Mutations in a minibinder designed against an FXSXX-COOH protein from Actinomycetes

Target sequence: MDGLDQLRDALRAEPPAGIAALPEDTLADLAGLVREARRNQAQQLGEAFEATLKHVPFPVRGIVRKVLVG

Starting binder sequence: SKKKRSRIKKELGDELWDEFIEHLYDVVIGRQTEEFIKVIGAKLVKLIEEYGSPLLTKIAIDFFKGLKKQFKKKAEKNKEKYKNVD

This is the structural model for those sequences.
Amino acid sequence: MDGLDQLRDALRAEPPAGIAALPEDTLADLAGLVREARRNQAQQLGEAFEATLKHVPFPVRGIVRKVLVG
Amino acid sequence: SKKKRSRIKKELGDELWDEFIEHLYDVVIGRQTEEFIKVIGAKLVKLIEEYGSPLLTKIAIDFFKGLKKQFKKKAEKNKEKYKNVD
Repeated sequence: MDGLDQLRDALRAEPPAGIAALPEDTLADLAGLVREARRNQAQQLGEAFEATLKHVPFPVRGIVRKVLVG
Repeated sequence: SKKKRSRIKKELGDELWDEFIEHLYDVVIGRQTEEFIKVIGAKLVKLIEEYGSPLLTKIAIDFFKGLKKQFKKKAEKNKEKYKNVD
């Protein structure tokens, strides 16, 4: 898979034309950055979810978690 | 990965790097965040329908408002993390 295809796959979208014209090695590096950003954002959202859940009153926290996670 | 981002930014130049970061936010970071918000919102509606009381409804609404705020804050922080390589 060439670098442009790797970047398209990682973005799940077409990159801007100026980006698409970059060298294949650069495009592959950008694809790696996109994959890292996607994983990091998912982890950050999970942490924010748990932190916000702590503000739910204890008696109902279990059912809220079960419905949202389960 | 900070070294890798700094190297790539130098290769692209500031203008093209900023364009890439804005695109990354629009189609990855922001989209992923909005998708999570939609899924959680749908599940909270089901919770209210199944167990609904005025108190649980208020708790669910307050939770969702707080979560949306935190999710959007995390999305903006993540964008700035990747934009800023210093």

Nothing was tested in the laboratory, and all structures and effects on binding described here were model predictions.

Trial 1 introduced L12->D/R31->H into the starting binder, which served as the first template, and the result was predicted to bind far worse. L12, in the first helix, had rested against target L22, while R31, in the second, had only grazed target R12. The model could not place the mutant with confidence, so its contacts could not be read. A carboxylate is costly to bury beside a leucine, making D12 a plausible cause, although H31 was not tested separately. Both mutations were discarded.

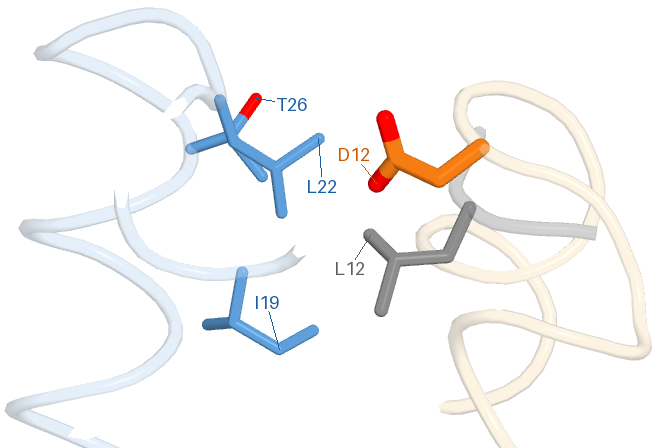
The L12->D site near target I19, L22 and T26, with the old side chain in gray, the new one in orange and target residues in blue. These views use one predicted model apiece and draw its polar contacts as dashes; a bond that most other predictions lack is treated as absent in the text.

In trial 2, L12->Q/E19->D weakened the modelled interaction. Q12 still reached target L22, but the shorter D19, in the second helix, no longer lay against target P16. In the first helix, binder I8 also lost target D29, and binder E11 lost its hydrogen bond and packing with target T26. A polar amide may have anchored this helix less well than leucine did, though the shortening at position 19 could have contributed. The template was unchanged.

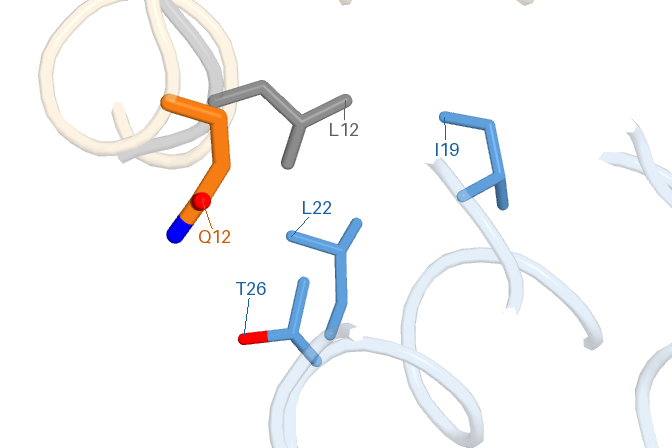
L12->Q, shown with target I19, L22 and T26.

Trial 3 combined K43->R/F63->T and left predicted binding about the same. At position 43, in the second helix, arginine preserved the packing on target V67 and L68 and the hydrogen bond to the L68 backbone, and added another to the backbone of target V69. In the third helix, F63 had lain among target F49, T52, L53, V56 and L68, whereas the small threonine reached only V56. Either the new hydrogen bond offset this loss or the ring mattered less than its contacts suggested. Neither mutation was retained.

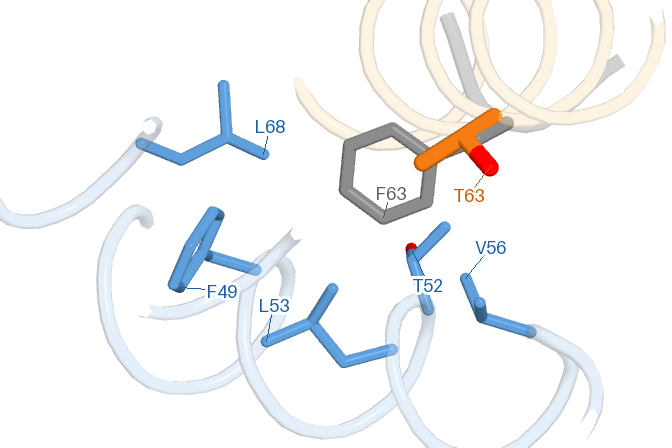
F63->T beside target F49, T52, L53, V56 and L68.

With I8->L/G66->L in trial 4, the binder was predicted to bind better. L8 kept the contacts of isoleucine with target D29 and L30 but gave up target L33. G66, in the third helix, had hardly reached target T52, and leucine there packed against both T52 and H55. Elsewhere, binder K4 gained a hydrogen bond to the backbone of target D29, and binder T33 met target L45. Replacing glycine with leucine can both cover exposed surface and steady a helix, which offered a reasonable explanation, but the two mutations were not separated. This variant became the template.

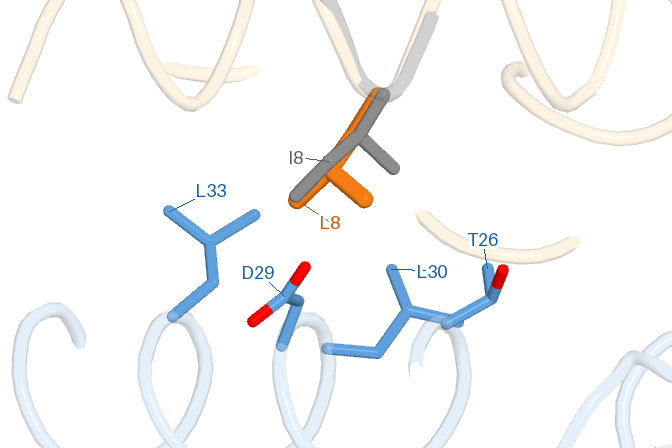
I8->L among target T26, D29, L30 and L33.

The variant in trial 5, R31->Q/L67->Y, was less likely to bind, by the model. Q31 remained at the margin, brushing target L11 and R12. Binder L67, in the third helix, had packed on target F49 and T52; tyrosine kept both, added target A48 and formed a hydrogen bond to the backbone of target L45. Despite these and a few other gains, the second helix lost contacts between V27 and target L11, Q32 and target A42, and T33 and target L45. The larger ring may have shifted the neighbouring helix, though an effect of losing R31 could not be excluded. The template was kept.

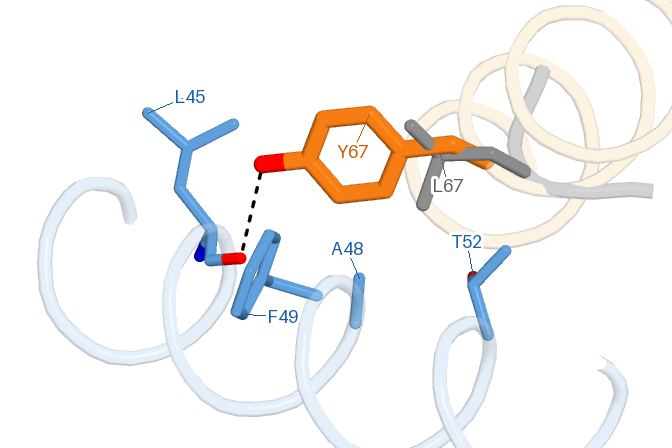
L67->Y with target L45, A48, F49 and T52.

Trial 6 tested I29->R/F71->R, and the modelled interaction became much weaker. I29, in the second helix, had packed on target Q41, which arginine scarcely touched. F71, in the third, had covered target L45, A48 and F49, and arginine retained only L45. Binder Q32 and T33 also lost packing, and a new salt bridge between binder K74 and target E47 did not rescue the design. Exchanging two hydrophobic side chains for charged ones probably left this largely nonpolar surface poorly covered. The pair was dropped.

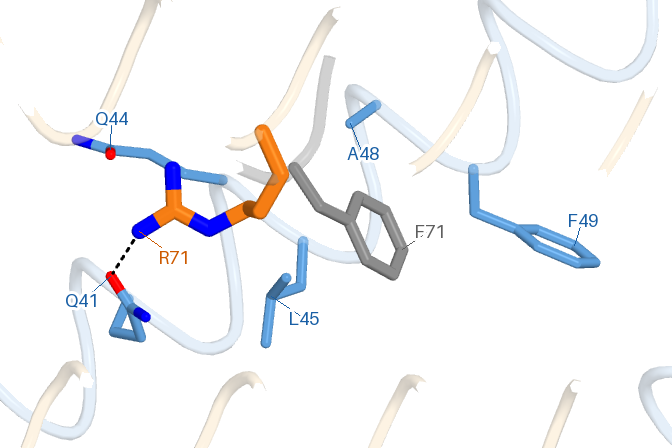
F71->R near target Q41, Q44, L45, A48 and F49.

In trial 7, Q32->I/N78->Q made the design more likely to bind, by the model. Isoleucine at position 32, in the second helix, packed on target Q41 and A42 as glutamine had, but with a wholly nonpolar side chain. N78, in the third helix, had formed hydrogen bonds with target N40 and Q41. The longer Q78 packed against those residues instead and reached the backbone of target A37 with a hydrogen bond. The gain could have come from burying less polar surface at position 32, from the extra reach at 78, or from both. The two mutations were carried forward in the new template.

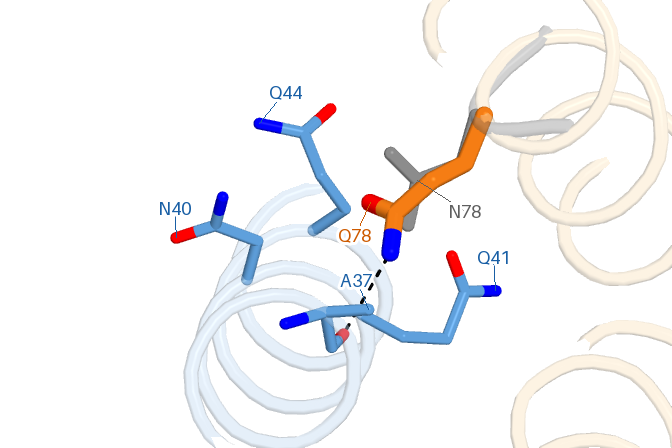
N78->Q alongside target A37, N40, Q41 and Q44.

Predicted binding fell sharply in trial 8, which introduced L12->K/F63->E. In the template, L12 lay against target L22 and L30, and F63 occupied the patch formed by target F49, T52, L53, V56 and L68. The mutant had no reliable modelled placement on the target. Each mutation put a charge against hydrophobic residues, and either could have been responsible. All three polar or charged replacements of L12 had now appeared in poorer designs, suggesting a need for a nonpolar side chain there. The template stood.

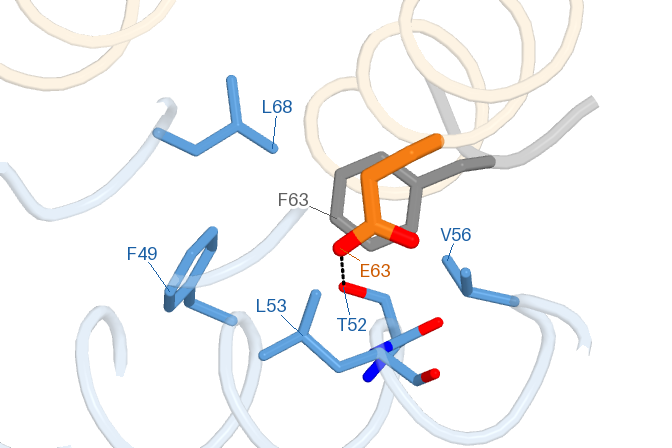
The F63->E site with target F49, T52, L53, V56 and L68.

Trial 9, E15->K/L24->V, gave a binder predicted to bind worse. Both positions lay in the second helix, and neither glutamate nor lysine at 15 made a lasting contact with the target. L24 had packed on target V34 and A37, whereas valine only skimmed target L11 and V34; binder Q78 also lost its packing on target N40. Valine is shorter than leucine and less favorable in a helix, so poorer filling of this site was the likelier explanation, although the charge reversal might have acted indirectly. Neither change was adopted.

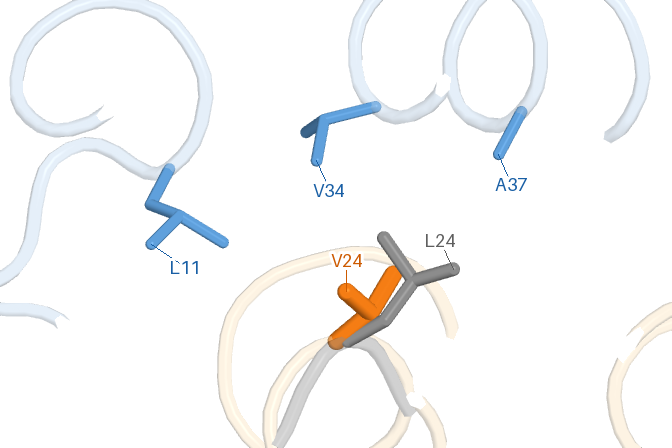
L24->V near target L11, V34 and A37.

For L16->Y/I29->V in trial 10, the model predicted much worse binding. L16, early in the second helix, had contacted target G18, I19 and L22, and tyrosine kept only G18 and I19. V29 still packed on target Q41, but binder I32 moved from Q41 to target R38, and binder T33 lost target L45. The ring may have been too bulky for its site, or the smaller valine may have loosened the packing around target Q41. These modest contact changes did not fully account for the size of the drop. The variant was set aside.

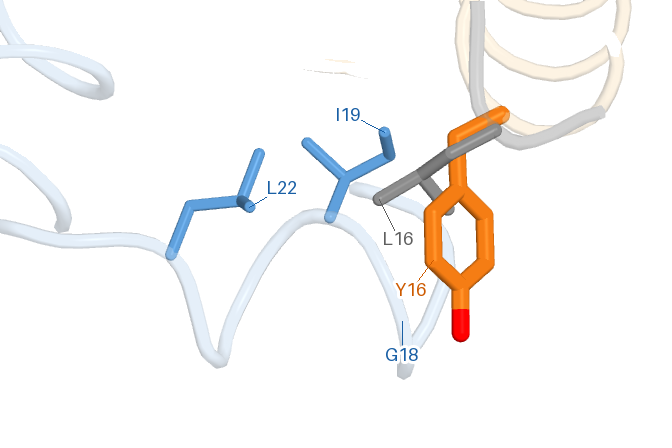
L16->Y against target G18, I19 and L22.

Trial 11 made E11->L/K77->E, with no clear change in the modelled interaction. Binder E11 had packed on target T26 and formed a hydrogen bond with it, while leucine made only a glancing contact. Position 77, in the third helix, stayed clear of the target with either charge. The hydrogen bond therefore appeared dispensable, as exposed ones often are when water can take their place. The template remained as it was.

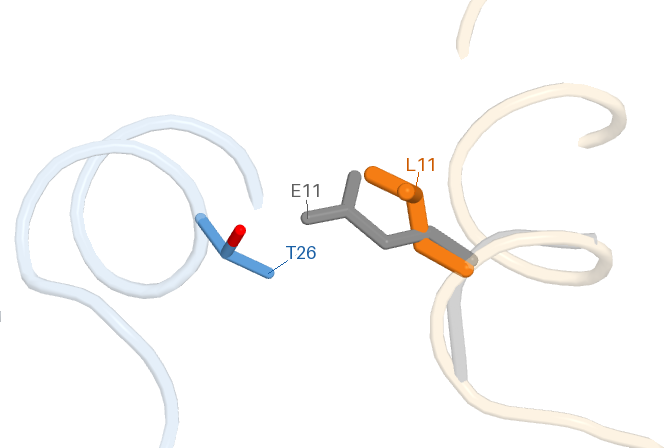
E11->L next to target T26.

In trial 12, L16->A/K81->Q was about as likely to bind as the template, by the model. Alanine gave up the packing on target G18, I19 and L22, keeping just a faint contact with I19. Q81, in the third helix, lost the marginal contact of lysine with target N40. Since alanine was tolerated at position 16, the loss of target L22 was unlikely to explain trial 10, leaving the bulk of tyrosine or the change at position 29 as better candidates. These mutations were not kept.

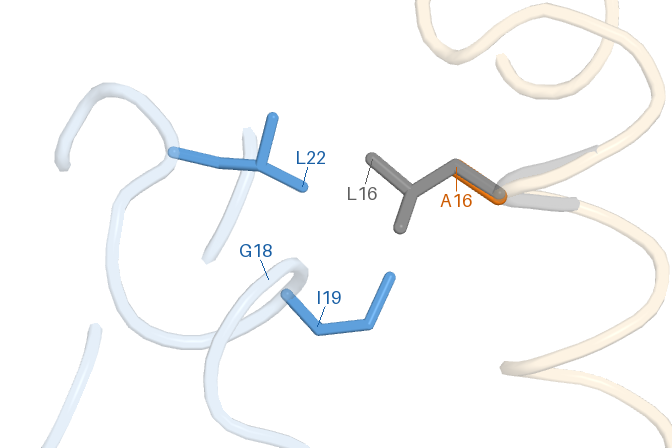
L16->A with target G18, I19 and L22.

E11->R/I32->L, in trial 13, left the predicted strength of binding essentially unchanged. R11 maintained the hydrogen bond and packing with target T26 and formed salt bridges with target D25 and D29. However, binder R7 lost its own salt bridge to target D29, so one arginine may largely have replaced another. L32 packed on target Q41 and A42 just as isoleucine had, suggesting that either aliphatic residue suited the site. The template was retained.

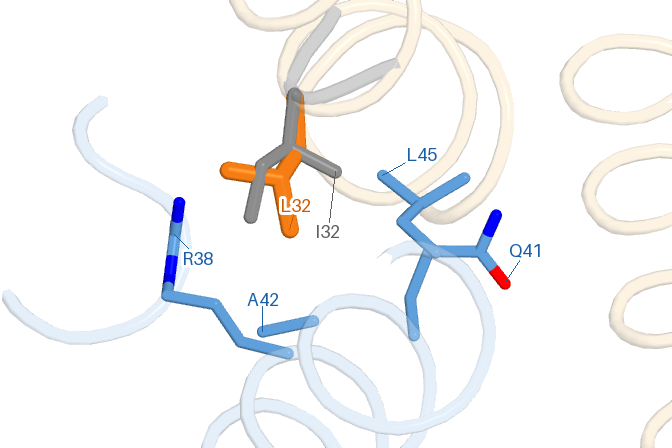
I32->L beside target R38, Q41, A42 and L45.

Trial 14 introduced S1->T/A75->K, and the modelled interaction grew weaker. The N-terminal residue bonded to target E36 through its backbone both before and after, and position 75, in the third helix, barely reached target Q41 as either alanine or lysine. The contacts at the mutated sites thus did not explain the result. Elsewhere, binder H23 and V27 lost target L11 and binder L24 lost target A37, while L8, F20 and I29 gained contacts, which hinted at a less favorable seating of the second helix. The mutations were discarded.

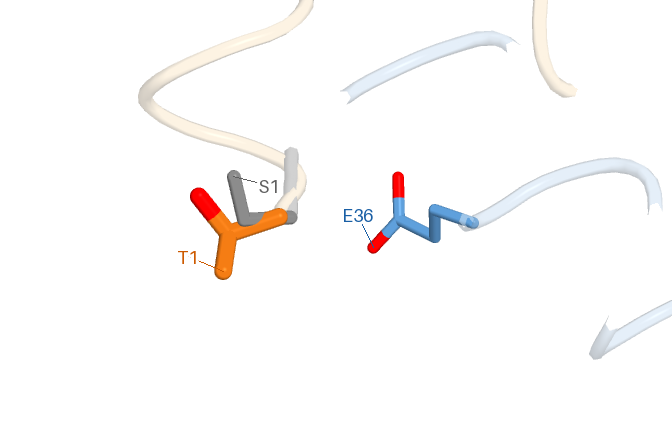
S1->T near target E36.

The F20->Q/V28->I variant of trial 15 was far less likely to bind, by the model. F20, in the second helix, had spanned target I19, L30 and V34, and glutamine held only I19. Further along that helix, I28 preserved the contacts of valine with target L11 and R38 and added target V34. Binder I21 came into contact with target I19 and L30, while binder L8 lost target D29 and binder E11 lost target T26. Removing an aromatic ring from a hydrophobic site was the more probable cause of this rearrangement, though the conservative change at 28 was not isolated. The template was unchanged.

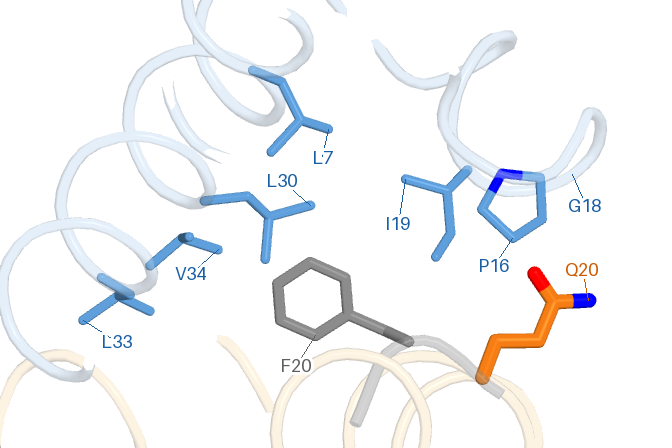
F20->Q among target L7, P16, G18, I19, L30, L33 and V34.

In trial 16, L8->I/L66->R was predicted to bind about as well as the template. Restoring I8 recovered the contact with target L33, and R66 packed on target T52 and H55 as leucine had, presumably through the aliphatic part of its side chain. That isoleucine could return without evident cost suggested that the gain in trial 4 owed more to replacing G66 than to the change at position 8. Neither mutation was carried forward.

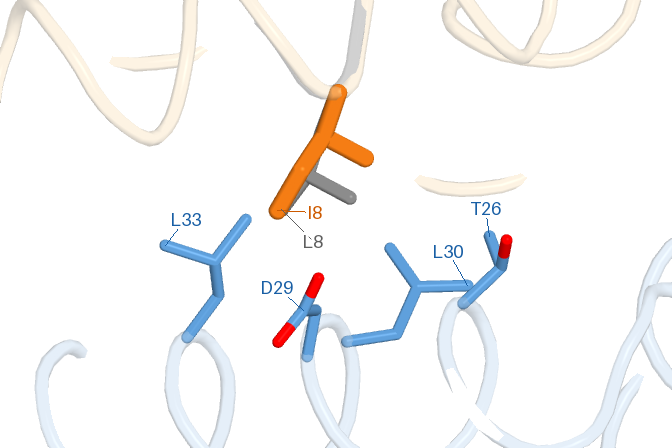
L8->I with target T26, D29, L30 and L33.

The best design overall was the template from trial 7, carrying I8->L/Q32->I/G66->L/N78->Q. It had a confidently modelled interface and was predicted to bind better than the starting binder.

Final binder sequence: SKKKRSRLKKELGDELWDEFIEHLYDVVIGRITEEFIKVIGAKLVKLIEEYGSPLLTKIAIDFFKLLKKQFKKKAEKQKEKYKNVD

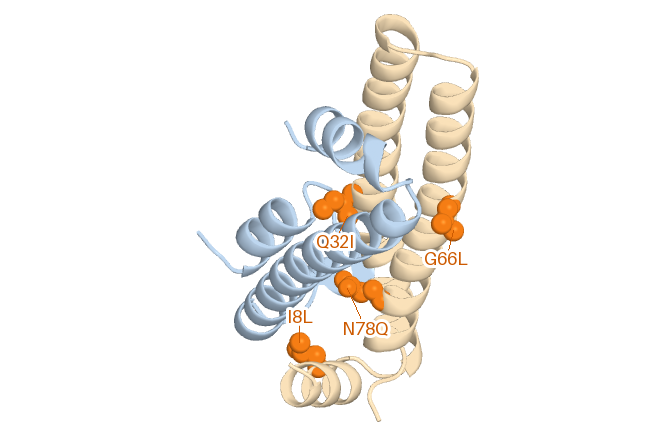
The whole final complex, with the target in pale blue, the binder in pale orange and side chains that differ from the start as orange spheres.

Taken together, the predictions favored hydrophobic coverage of two target regions, although every inference rested on paired mutations. Binder L12, F20 and L24 covered the first, comprising target I19, L22, L30, V34 and A37, with leucine or isoleucine alongside at position 8. Binder L67 and F71 covered the second, around target L45, A48, F49 and T52. Between these regions, the favored designs had isoleucine at 29, isoleucine or leucine at 32 and glutamine at 78, all near target Q41. At position 66, a side chain long enough to reach target T52 and H55, whether leucine or arginine, appeared preferable to glycine.

The predictions argued against polar or charged residues at binder positions 12 and 20, and against charges at 29, 63 and 71, although threonine at 63 was tolerated together with R43. Size also seemed to matter, since tyrosine at 16 or 67 and valine at 24 or 29 occurred only in designs predicted to bind worse. Positions 11, 77 and 81 were permissive, and extra salt bridges or hydrogen bonds brought no dependable gain. The model favored keeping close-fitting nonpolar side chains on the hydrophobic patches and extending contact at their edges.